# Mutating a minibinder against a scale insect odorant binding protein

The target is odorant binding protein 1 from Coccoidea, and the binder has 68 residues.

Target sequence: MTILAYVLIKGDAILGSEENRIKTIYAKCKQETQIDENEMNSFKNMELPSSSKGKCMMGCLMREASILVNGKFNKDGATKVAERYYASRQDDMEKARQVIDTCEKQVENETEECEIASKIATCVIEQAQTVGLNSVPQG

Starting design: MLQDYSGMDFDEFLKAFIKAFEKAARKNGMPRDLDELSPEEQEEELDRAFALFLPYQLAVMAEKKAQQ

Here is the predicted structure of the unmutated complex.
């Protein structure tokens, strides 16, 4: 393979590959948890999974985002994610910090990664509504 | 309005949902213009792409729950 051919292949992957990166992570987490198609229906329905493997799927995804590290909630990682997501919206970022602080406390005594992930996701969804956080990017 | 993905297999759903994420990210002025970045910066931005996707997914789940 020539240097030019390598650069063109890598360049094309980079230009189109947000989709590929996300798909690769989902495939990795699907394989790790052994979640099947029926258990993944909650994701298609935009609902939090309630099955054991579904909770572990959320845990794998959060680990890939550095929201979980070493099986524990990573407040600094969650804060960095929120800072990127709300970079130009300081009022929303202040609300996101409140949500993160609240949800960290709800899992402080939980030891199982899959349960931590489930509780964090549930807490974020509920607390974002409570504090009035803009939870969907505007059009 | 939330899209209905229930008739898709998971791969079809994920592709469609990623397209919705990419459209939302560009409309909100998120720094996703890879053409302005060096190749190394592009790789770093792709490394972070999932970290933005997951909160978007949670936000859509929250939107659906609010409509129930």
């Amino acid at each position: 393979m020539t240097i030019l051919a390598y650069v063109l292949i890598k360049g094309d992957a980079i230009l189109g590959s947000e989709e590929n990166r996300i798909k690769t992570i989902y495939a990795k987490c699907k394989q790790e948890t052994q979640i099947d198609e029926n258990e993944m229906n909650s994701f298609k329905n935009m609902e939090l999974p309630s099955s054991s493997k579904g909770k572990c799927m959320m845990g794998c995804l959060m680990r890939e985002a550095s929201i979980l590290v070493n099986g524990k909630f990573n407040k600094d990682g969650a804060t960095k994610v929120a800072e990127r997501y709300y970079a130009s919206r300081q009022d929303d970022m202040e609300k996101a910090r409140q949500v993160i602080d609240t949800c960290e406390k709800q899992v402080e005594n939980e030891t199982e990664e899959c349960e931590i992930a489930s509780k964090i996701a549930t807490c974020v969804i509920e607390q974002a509504q409570t504090v009035g956080l803009n939870s969907v990017p505007q059009g | 309005m939330l899209q209905d993905y229930s008739g898709m297999d998971f791969d079809e759903f994920l592709k469609a949902f990623i397209k919705a994420f990419e459209k939302a990210a560009r409309k909100n002025g998120m720094p996703r213009d890879l053409d302005e970045l060096s190749p190394e910066e592009q790789e770093e931005e792709l490394d972070r792409a999932f970290a933005l996707f997951l909160p978007y997914q949670l936000a859509v789940m929250a939107e659906k729950k609010a409509q129930q």

The starting design lays two helices against the target. The first covers target Ile22, Tyr26 and Met46. The second runs from target Arg21, past a largely hydrophobic surface around target Leu61 and Tyr85, to target Ile125. All structures and outcomes here are computed predictions of the interface, not measurements.

Mutations are always in the binder. Each design is built on and compared with the template, the best design so far.

## 1. Glu22 to Asp and Leu54 to Ile

Glu22 sits near the like-charged target Glu18, and Leu54 rests against target Leu61 and Met62. Would these mutations leave binding unaffected?

Yes, predicted binding is essentially unchanged, and the template stays. Asp22 keeps the like-charge pairing, while Ile54 touches target Leu61, Ala65 and Ile67. Both mutations preserve the original chemistry, which probably explains the tie.

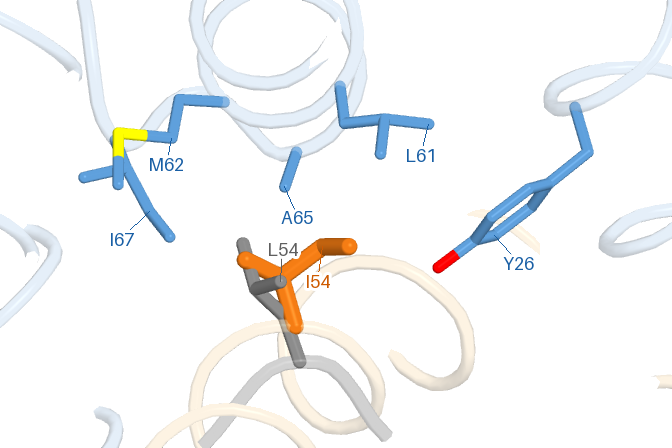
Leu54 to Ile near target Leu61, Met62, Ala65 and Ile67, with the old side chain gray, the new one orange and the target's residues blue. In every panel, a dashed line is a polar contact in that particular model; the text counts only contacts that most of the models share.

## 2. Phe50 to Ser

Phe50, in the second helix, lies among target Ile22, Ile25, Tyr26, Leu61, Glu64 and Ala65. Should a serine here go into affinity maturation?

It is optional: predicted binding holds level, and the template keeps Phe50. Ser50 touches only target Arg21. The contacts do not explain why losing so much packing costs so little.

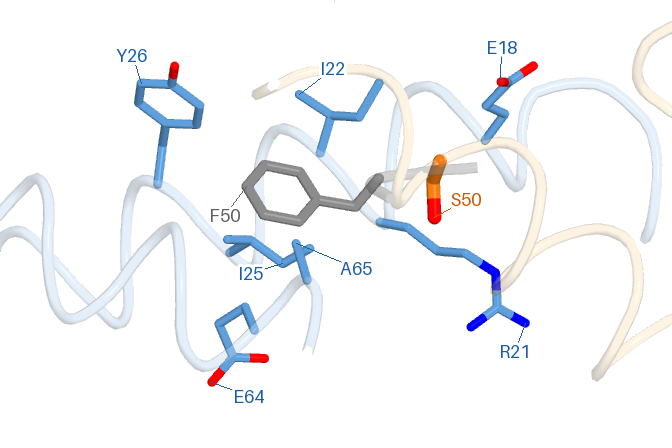
Phe50 to Ser, with target Arg21, Ile22, Ile25 and Tyr26.

## 3. Ala59 to Gly

Ala59 meets Ser135 in a target loop. Does the glycine variant gain binding?

No, it is predicted to be neutral and is not kept. Gly59 only grazes target Ser135, suggesting that the methyl group adds little.

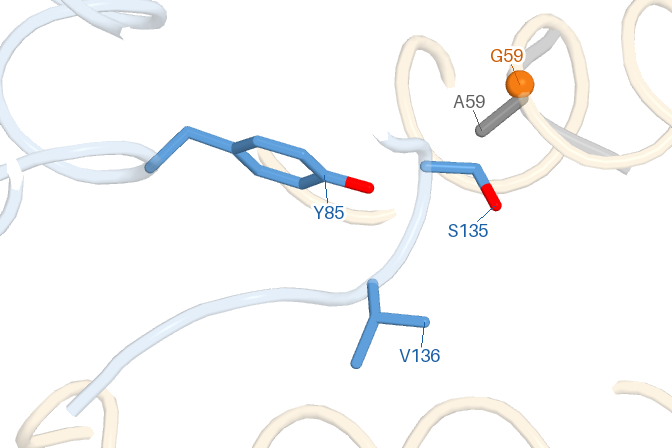
Ala59 to Gly, with target Tyr85, Ser135 and Val136.

## 4. Lys15 to Arg and Glu22 to Lys

In the first helix, Lys15 brushes target Glu19 and Lys23, and Glu22 lies near target Glu18. Would swapping in these basic residues be an upgrade?

No, the prediction is more of a wash, and the template stands. Arg15 forms a salt bridge with target Glu19 but approaches the positive target Lys23, so the effects may cancel. Lys22 sheds the like-charge pairing and hydrogen-bonds to the backbone of target Leu15.

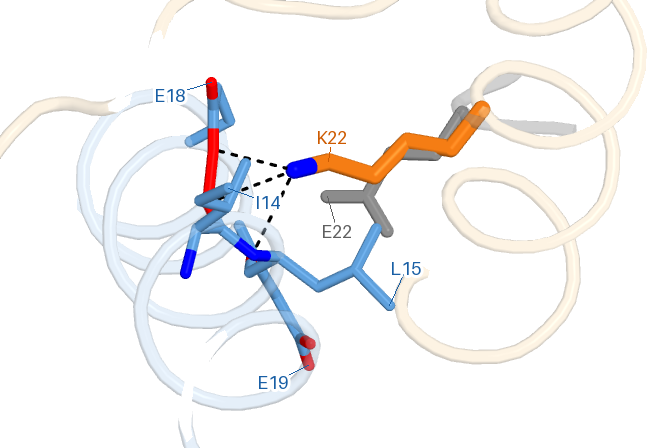
Glu22 to Lys, with target Leu15, Glu18 and Glu19.

## 5. Phe13 to Ile

Phe13, in the first helix, contacts target Phe43, Lys44 and Met46. Does isoleucine here do anything to binding?

Not really, according to the prediction, so Phe13 stays. Ile13 retains only target Met46, but binder Phe10 picks up packing and a backbone hydrogen bond with target Lys44, which may compensate.

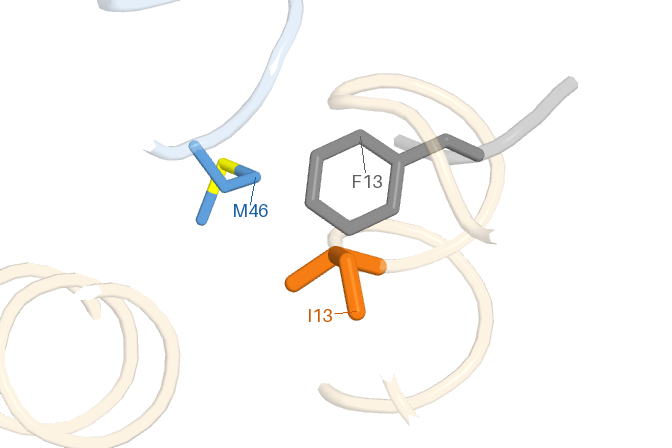
Phe13 to Ile beside target Met46, with the old binder laid onto the new pose.

## 6. Lys27 to Gln and Tyr56 to Val

Lys27 skims target Gly139, and Tyr56 leans on target Pro137, both at the target's C-terminal end. Does the binder bind better with these mutations?

No, it is predicted to bind far worse, and both are dropped. Gln27 has no lasting contact, and Val56 touches target Tyr85 instead of the proline. Aromatic rings stack well on proline, so losing the ring is a plausible cause, though Gln27 may share the blame.

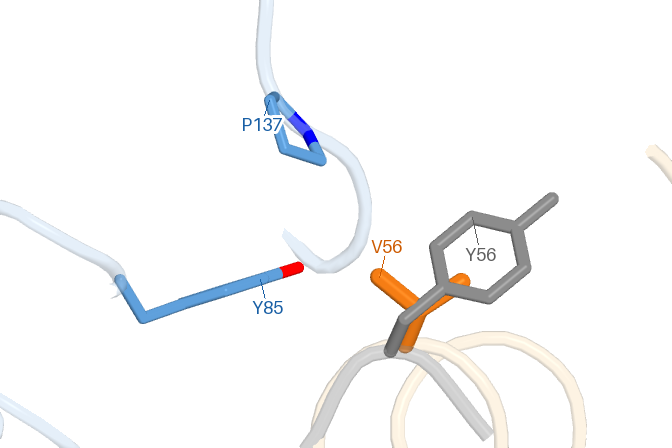
Tyr56 to Val, with target Tyr85 and Pro137.

## 7. Met61 to Phe

Met61, late in the second helix, nestles among target Phe43, Met46, Glu47, Leu48 and Ile125. Is it true that phenylalanine would leave binding unaffected?

Yes, computed binding is about the same, and Met61 remains. Phe61 reaches the same residues, so this mostly hydrophobic site seems to accept a ring without rewarding it.

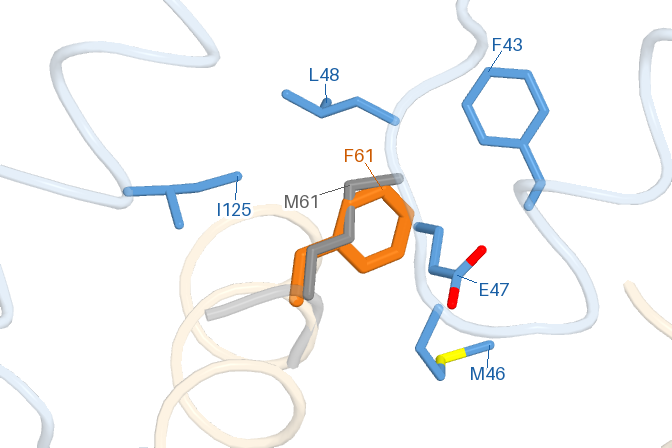
Met61 to Phe, with target Phe43, Met46, Leu48 and Ile125.

## 8. Leu14 to Phe

Leu14, in the first helix, lies against target Lys23 and Tyr26. Does phenylalanine here belong in affinity maturation?

No, it is predicted to undermine binding and is discarded. Phe14 keeps both contacts, but binder Phe10 loses target Tyr26. The larger ring may crowd its neighbor away from the tyrosine.

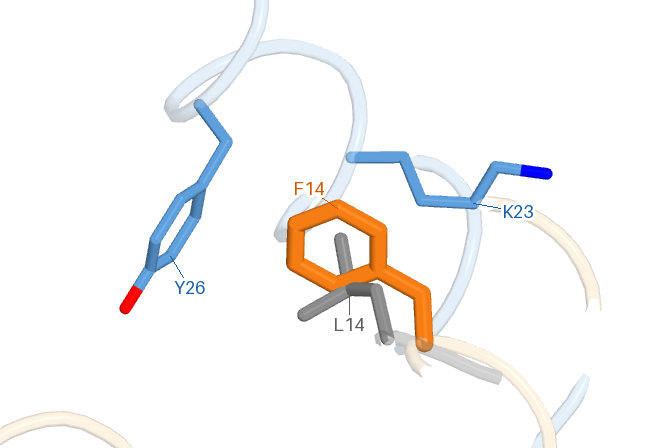
Leu14 to Phe, with target Lys23 and Tyr26.

## 9. Met1 to Pro and Pro55 to Ala

Met1 has no stable contact with the target, while Pro55, inside the second helix, touches target Val81 and Tyr85. Is this pair a gain-of-binding variant?

Yes, it gains predicted binding and becomes the template. Pro1 also stays clear of the target. Ala55 keeps target Tyr85, binder Ala51 takes up target Val81, and binder Lys27 hydrogen-bonds to the backbone of target Gly139. Proline interrupts a helix's hydrogen bonding, so alanine may let this one settle better, although neither mutation is tried alone.

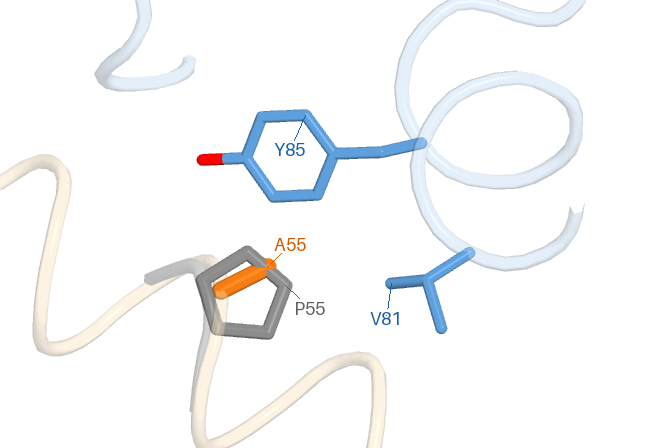
Pro55 to Ala, with target Val81 and Tyr85.

## 10. Ile18 to Arg and Ala66 to Leu

Ile18, in the first helix, rests on target Glu19 and Ile22, and Ala66, near the binder's end, touches target Gln129. Suppose both are swapped: is that an upgrade?

No, it is a large predicted downgrade, and the template is unchanged. Leu66 still meets target Gln129, but Arg18 holds no contact despite the nearby glutamate. Losing hydrophobic cover over target Ile22 is the likelier cause, though the pair cannot be separated.

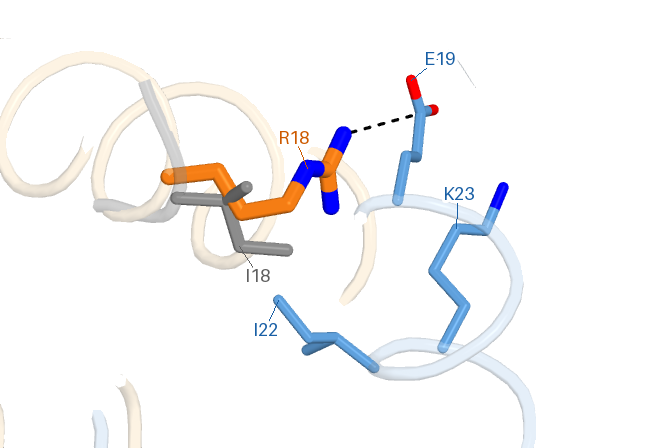
Ile18 to Arg, with target Glu19, Ile22 and Lys23.

## 11. Pro31 to Leu

Pro31, in the loop between the helices, makes no consistent contact with the target. Does leucine here affect binding at all?

Yes, it strengthens predicted binding, and this design becomes the template. Leu31 itself only brushes target Glu18 and Arg84. However, binder Arg26 gains a salt bridge to target Glu18, and binder Glu22 and Asn28 hydrogen-bond to the backbones of target Glu19 and Gln138, respectively. Removing the rigid proline probably lets these residues reposition.

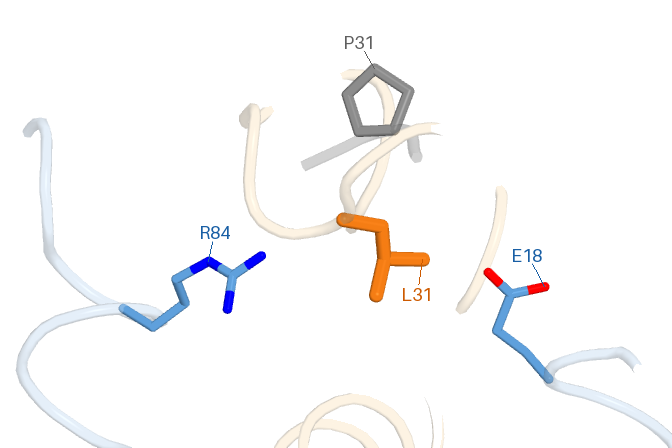
Pro31 to Leu, with target Glu18 and Arg84.

## 12. Phe53 to Glu

Phe53, in the second helix, contacts target Ile22 and Tyr26. Does the binder do better with glutamate?

No, predicted binding is about equal, and Phe53 is retained. Glu53 still lies against target Ile22 and hydrogen-bonds to target Tyr26, which may make up for the lost ring.

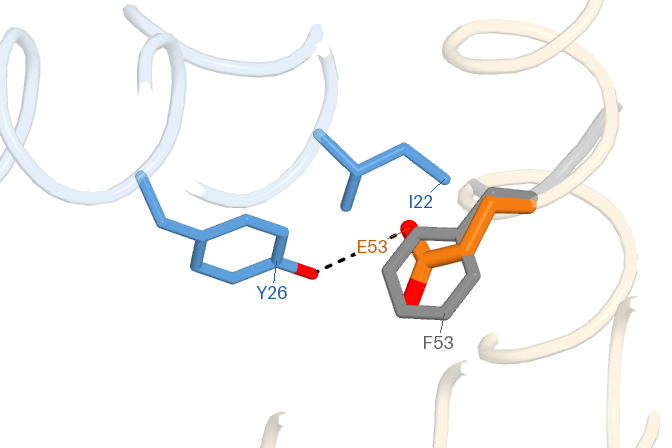
Phe53 to Glu, with target Ile22 and Tyr26.

## 13. Leu52 to Val and Val60 to Gln

In the second helix, Leu52 touches target Arg84 and Tyr85, and Val60 touches target Met46 and Val136. Would these mutations leave binding as it is?

Yes, it is expected to be essentially unaffected, and neither is adopted. Val52 keeps only target Arg84, while Gln60 keeps both partners. Binder Tyr56 moves from target Pro137 to Val136. Enough packing apparently survives.

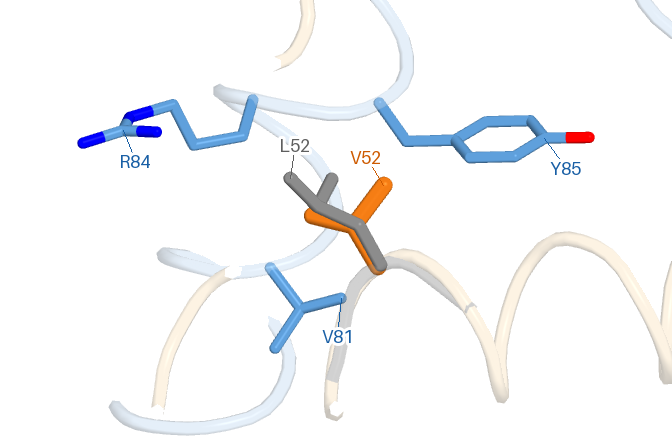
Leu52 to Val, with target Val81, Arg84 and Tyr85.

## 14. Asp47 to Asn and Phe50 to Tyr

Asp47 forms a salt bridge with target Arg21, and Phe50 occupies the site between target Ile25 and Leu61. Should this pair go into affinity maturation?

No, predicted binding falls sharply, and the pair is set aside. Asn47 reduces the salt bridge to a hydrogen bond. Tyr50 keeps the ring's contacts and hydrogen-bonds to the backbone of target Leu61, but the binder shifts and loses contacts with target Met40, Phe43 and Lys44. Since serine is tolerated at position 50, the added bulk or the lost charge at 47 could be responsible.

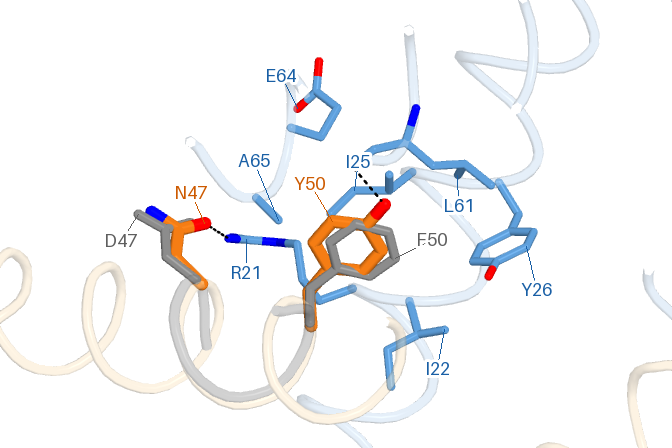
Phe50 to Tyr and Asp47 to Asn, with target Arg21, Ile25 and Leu61.

## 15. Phe17 to Leu and Leu52 to Asp

Phe17, in the first helix, covers target Met46, and Leu52 lies against target Arg84 and Tyr85. Should this variant count as a gain in binding?

No, it loses predicted binding, and the template holds. Leu17 still touches target Met46. Asp52 forms a salt bridge with target Arg84 but leaves Tyr85, and binder Met30 loses its backbone hydrogen bond to target Arg84 and its contact with target Pro137. Valine at 52 also gives up the tyrosine without penalty, so the new charge or the smaller residue at 17 is the more likely problem.

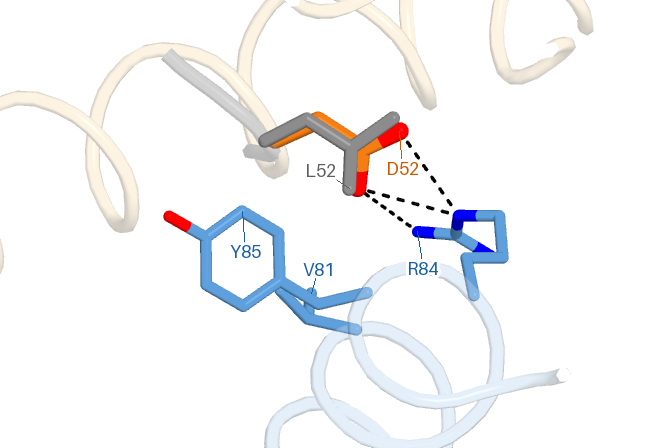
Leu52 to Asp, with target Val81, Arg84 and Tyr85.

## 16. Leu31 to Phe

Leu31 lightly touches target Glu18 and Arg84 from the loop. Would phenylalanine be an upgrade?

No, the computed result is a wash, and Leu31 stays. Phe31 settles against target Glu18 as binder Leu34 loses that contact. This fits the idea that removing proline matters more than which hydrophobic residue replaces it.

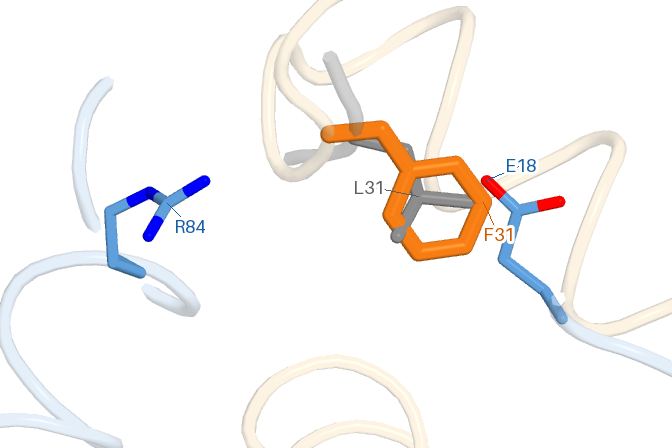
Leu31 to Phe, with target Glu18 and Arg84.

## 17. Ala24 to Ser and Leu58 to Arg

Ala24, in the first helix, touches target Pro137, and Leu58, in the second, reaches target Ala121. Do these mutations do anything to binding?

Yes, they greatly weaken predicted binding and are rejected. The binder can no longer be placed reliably, so new contacts cannot be read. A long, charged arginine probably suits the hydrophobic surroundings of target Ala121 poorly, but Ser24 may contribute.

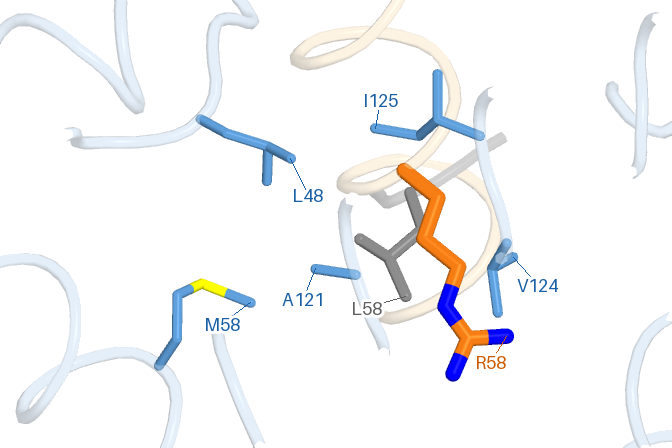
Leu58 to Arg near target Leu48, Met58, Ala121 and Ile125, with the variant laid onto the earlier design's pose.

## 18. Ala24 to Val and Met61 to Ala

Ala24 meets target Pro137, and Met61 spans target Phe43, Met46, Glu47, Leu48 and Ile125. Does the binder bind better with this pair?

No, predicted binding is much the same, and the template carries on. Val24 keeps the proline contact, while Ala61 only grazes target Met46 and Ile125. Filling this site may be unnecessary, unless Val24 masks a loss.

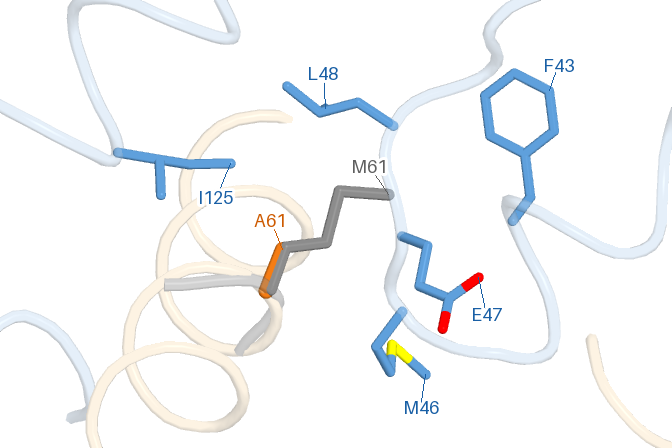
Met61 to Ala, with target Phe43, Met46, Leu48 and Ile125.

## 19. Met61 to Tyr

Met61 again starts in the site bounded by target Phe43, Leu48 and Ile125. Is it true that tyrosine would make no difference?

Yes, modelled binding is essentially unaffected, and Met61 is kept. Tyr61 contacts the same residues as methionine. With phenylalanine and alanine also tolerated, side-chain size seems to matter little here.

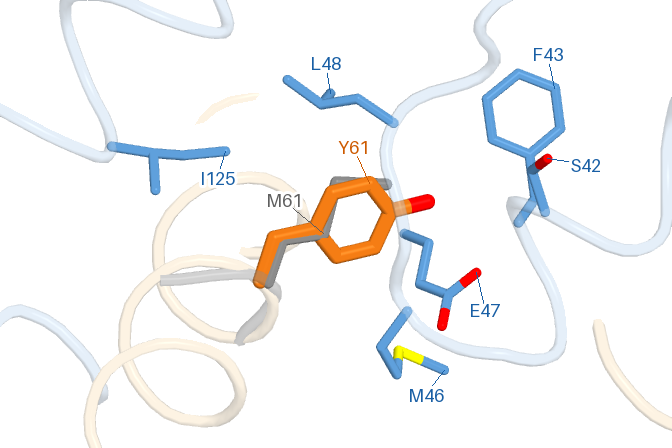
Met61 to Tyr, with target Phe43, Met46, Leu48 and Ile125.

## What this target wants from a binder

Design 11 is the best overall, carrying Met1 to Pro, Pro55 to Ala and Pro31 to Leu. It is predicted to bind far better than the starting design, with a confidently modelled interface.

Final design: PLQDYSGMDFDEFLKAFIKAFEKAARKNGMLRDLDELSPEEQEEELDRAFALFLAYQLAVMAEKKAQQ

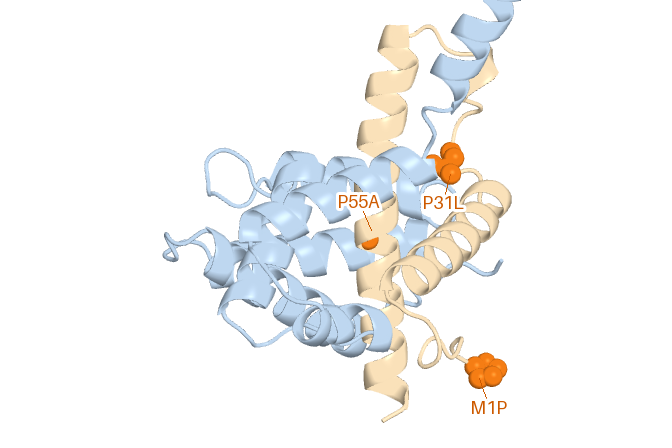
The whole final complex, with the target pale blue, the binder pale orange and the side chains that differ from the start as orange spheres.

The predictions favor a largely hydrophobic face with no proline at binder position 31 and probably none at 55. They prefer Leu14 to a bulkier ring beside target Tyr26. Paired mutations point, less certainly, to aliphatic Ile18 over target Ile22, aliphatic Leu58 at target Ala121, aromatic Tyr56 by target Pro137, and acidic Asp47 opposite target Arg21.

Binder positions 13, 50, 53 and 61 make many contacts yet tolerate quite different side chains, so extensive contact does not prove a residue essential. Nor does a new salt bridge guarantee a predicted gain. The predictions argue against arginine at 18 or 58, Tyr50 combined with Asn47, and Asp52 combined with Leu17. They favor preserving the hydrophobic packing while letting the binder's backbone settle against the target.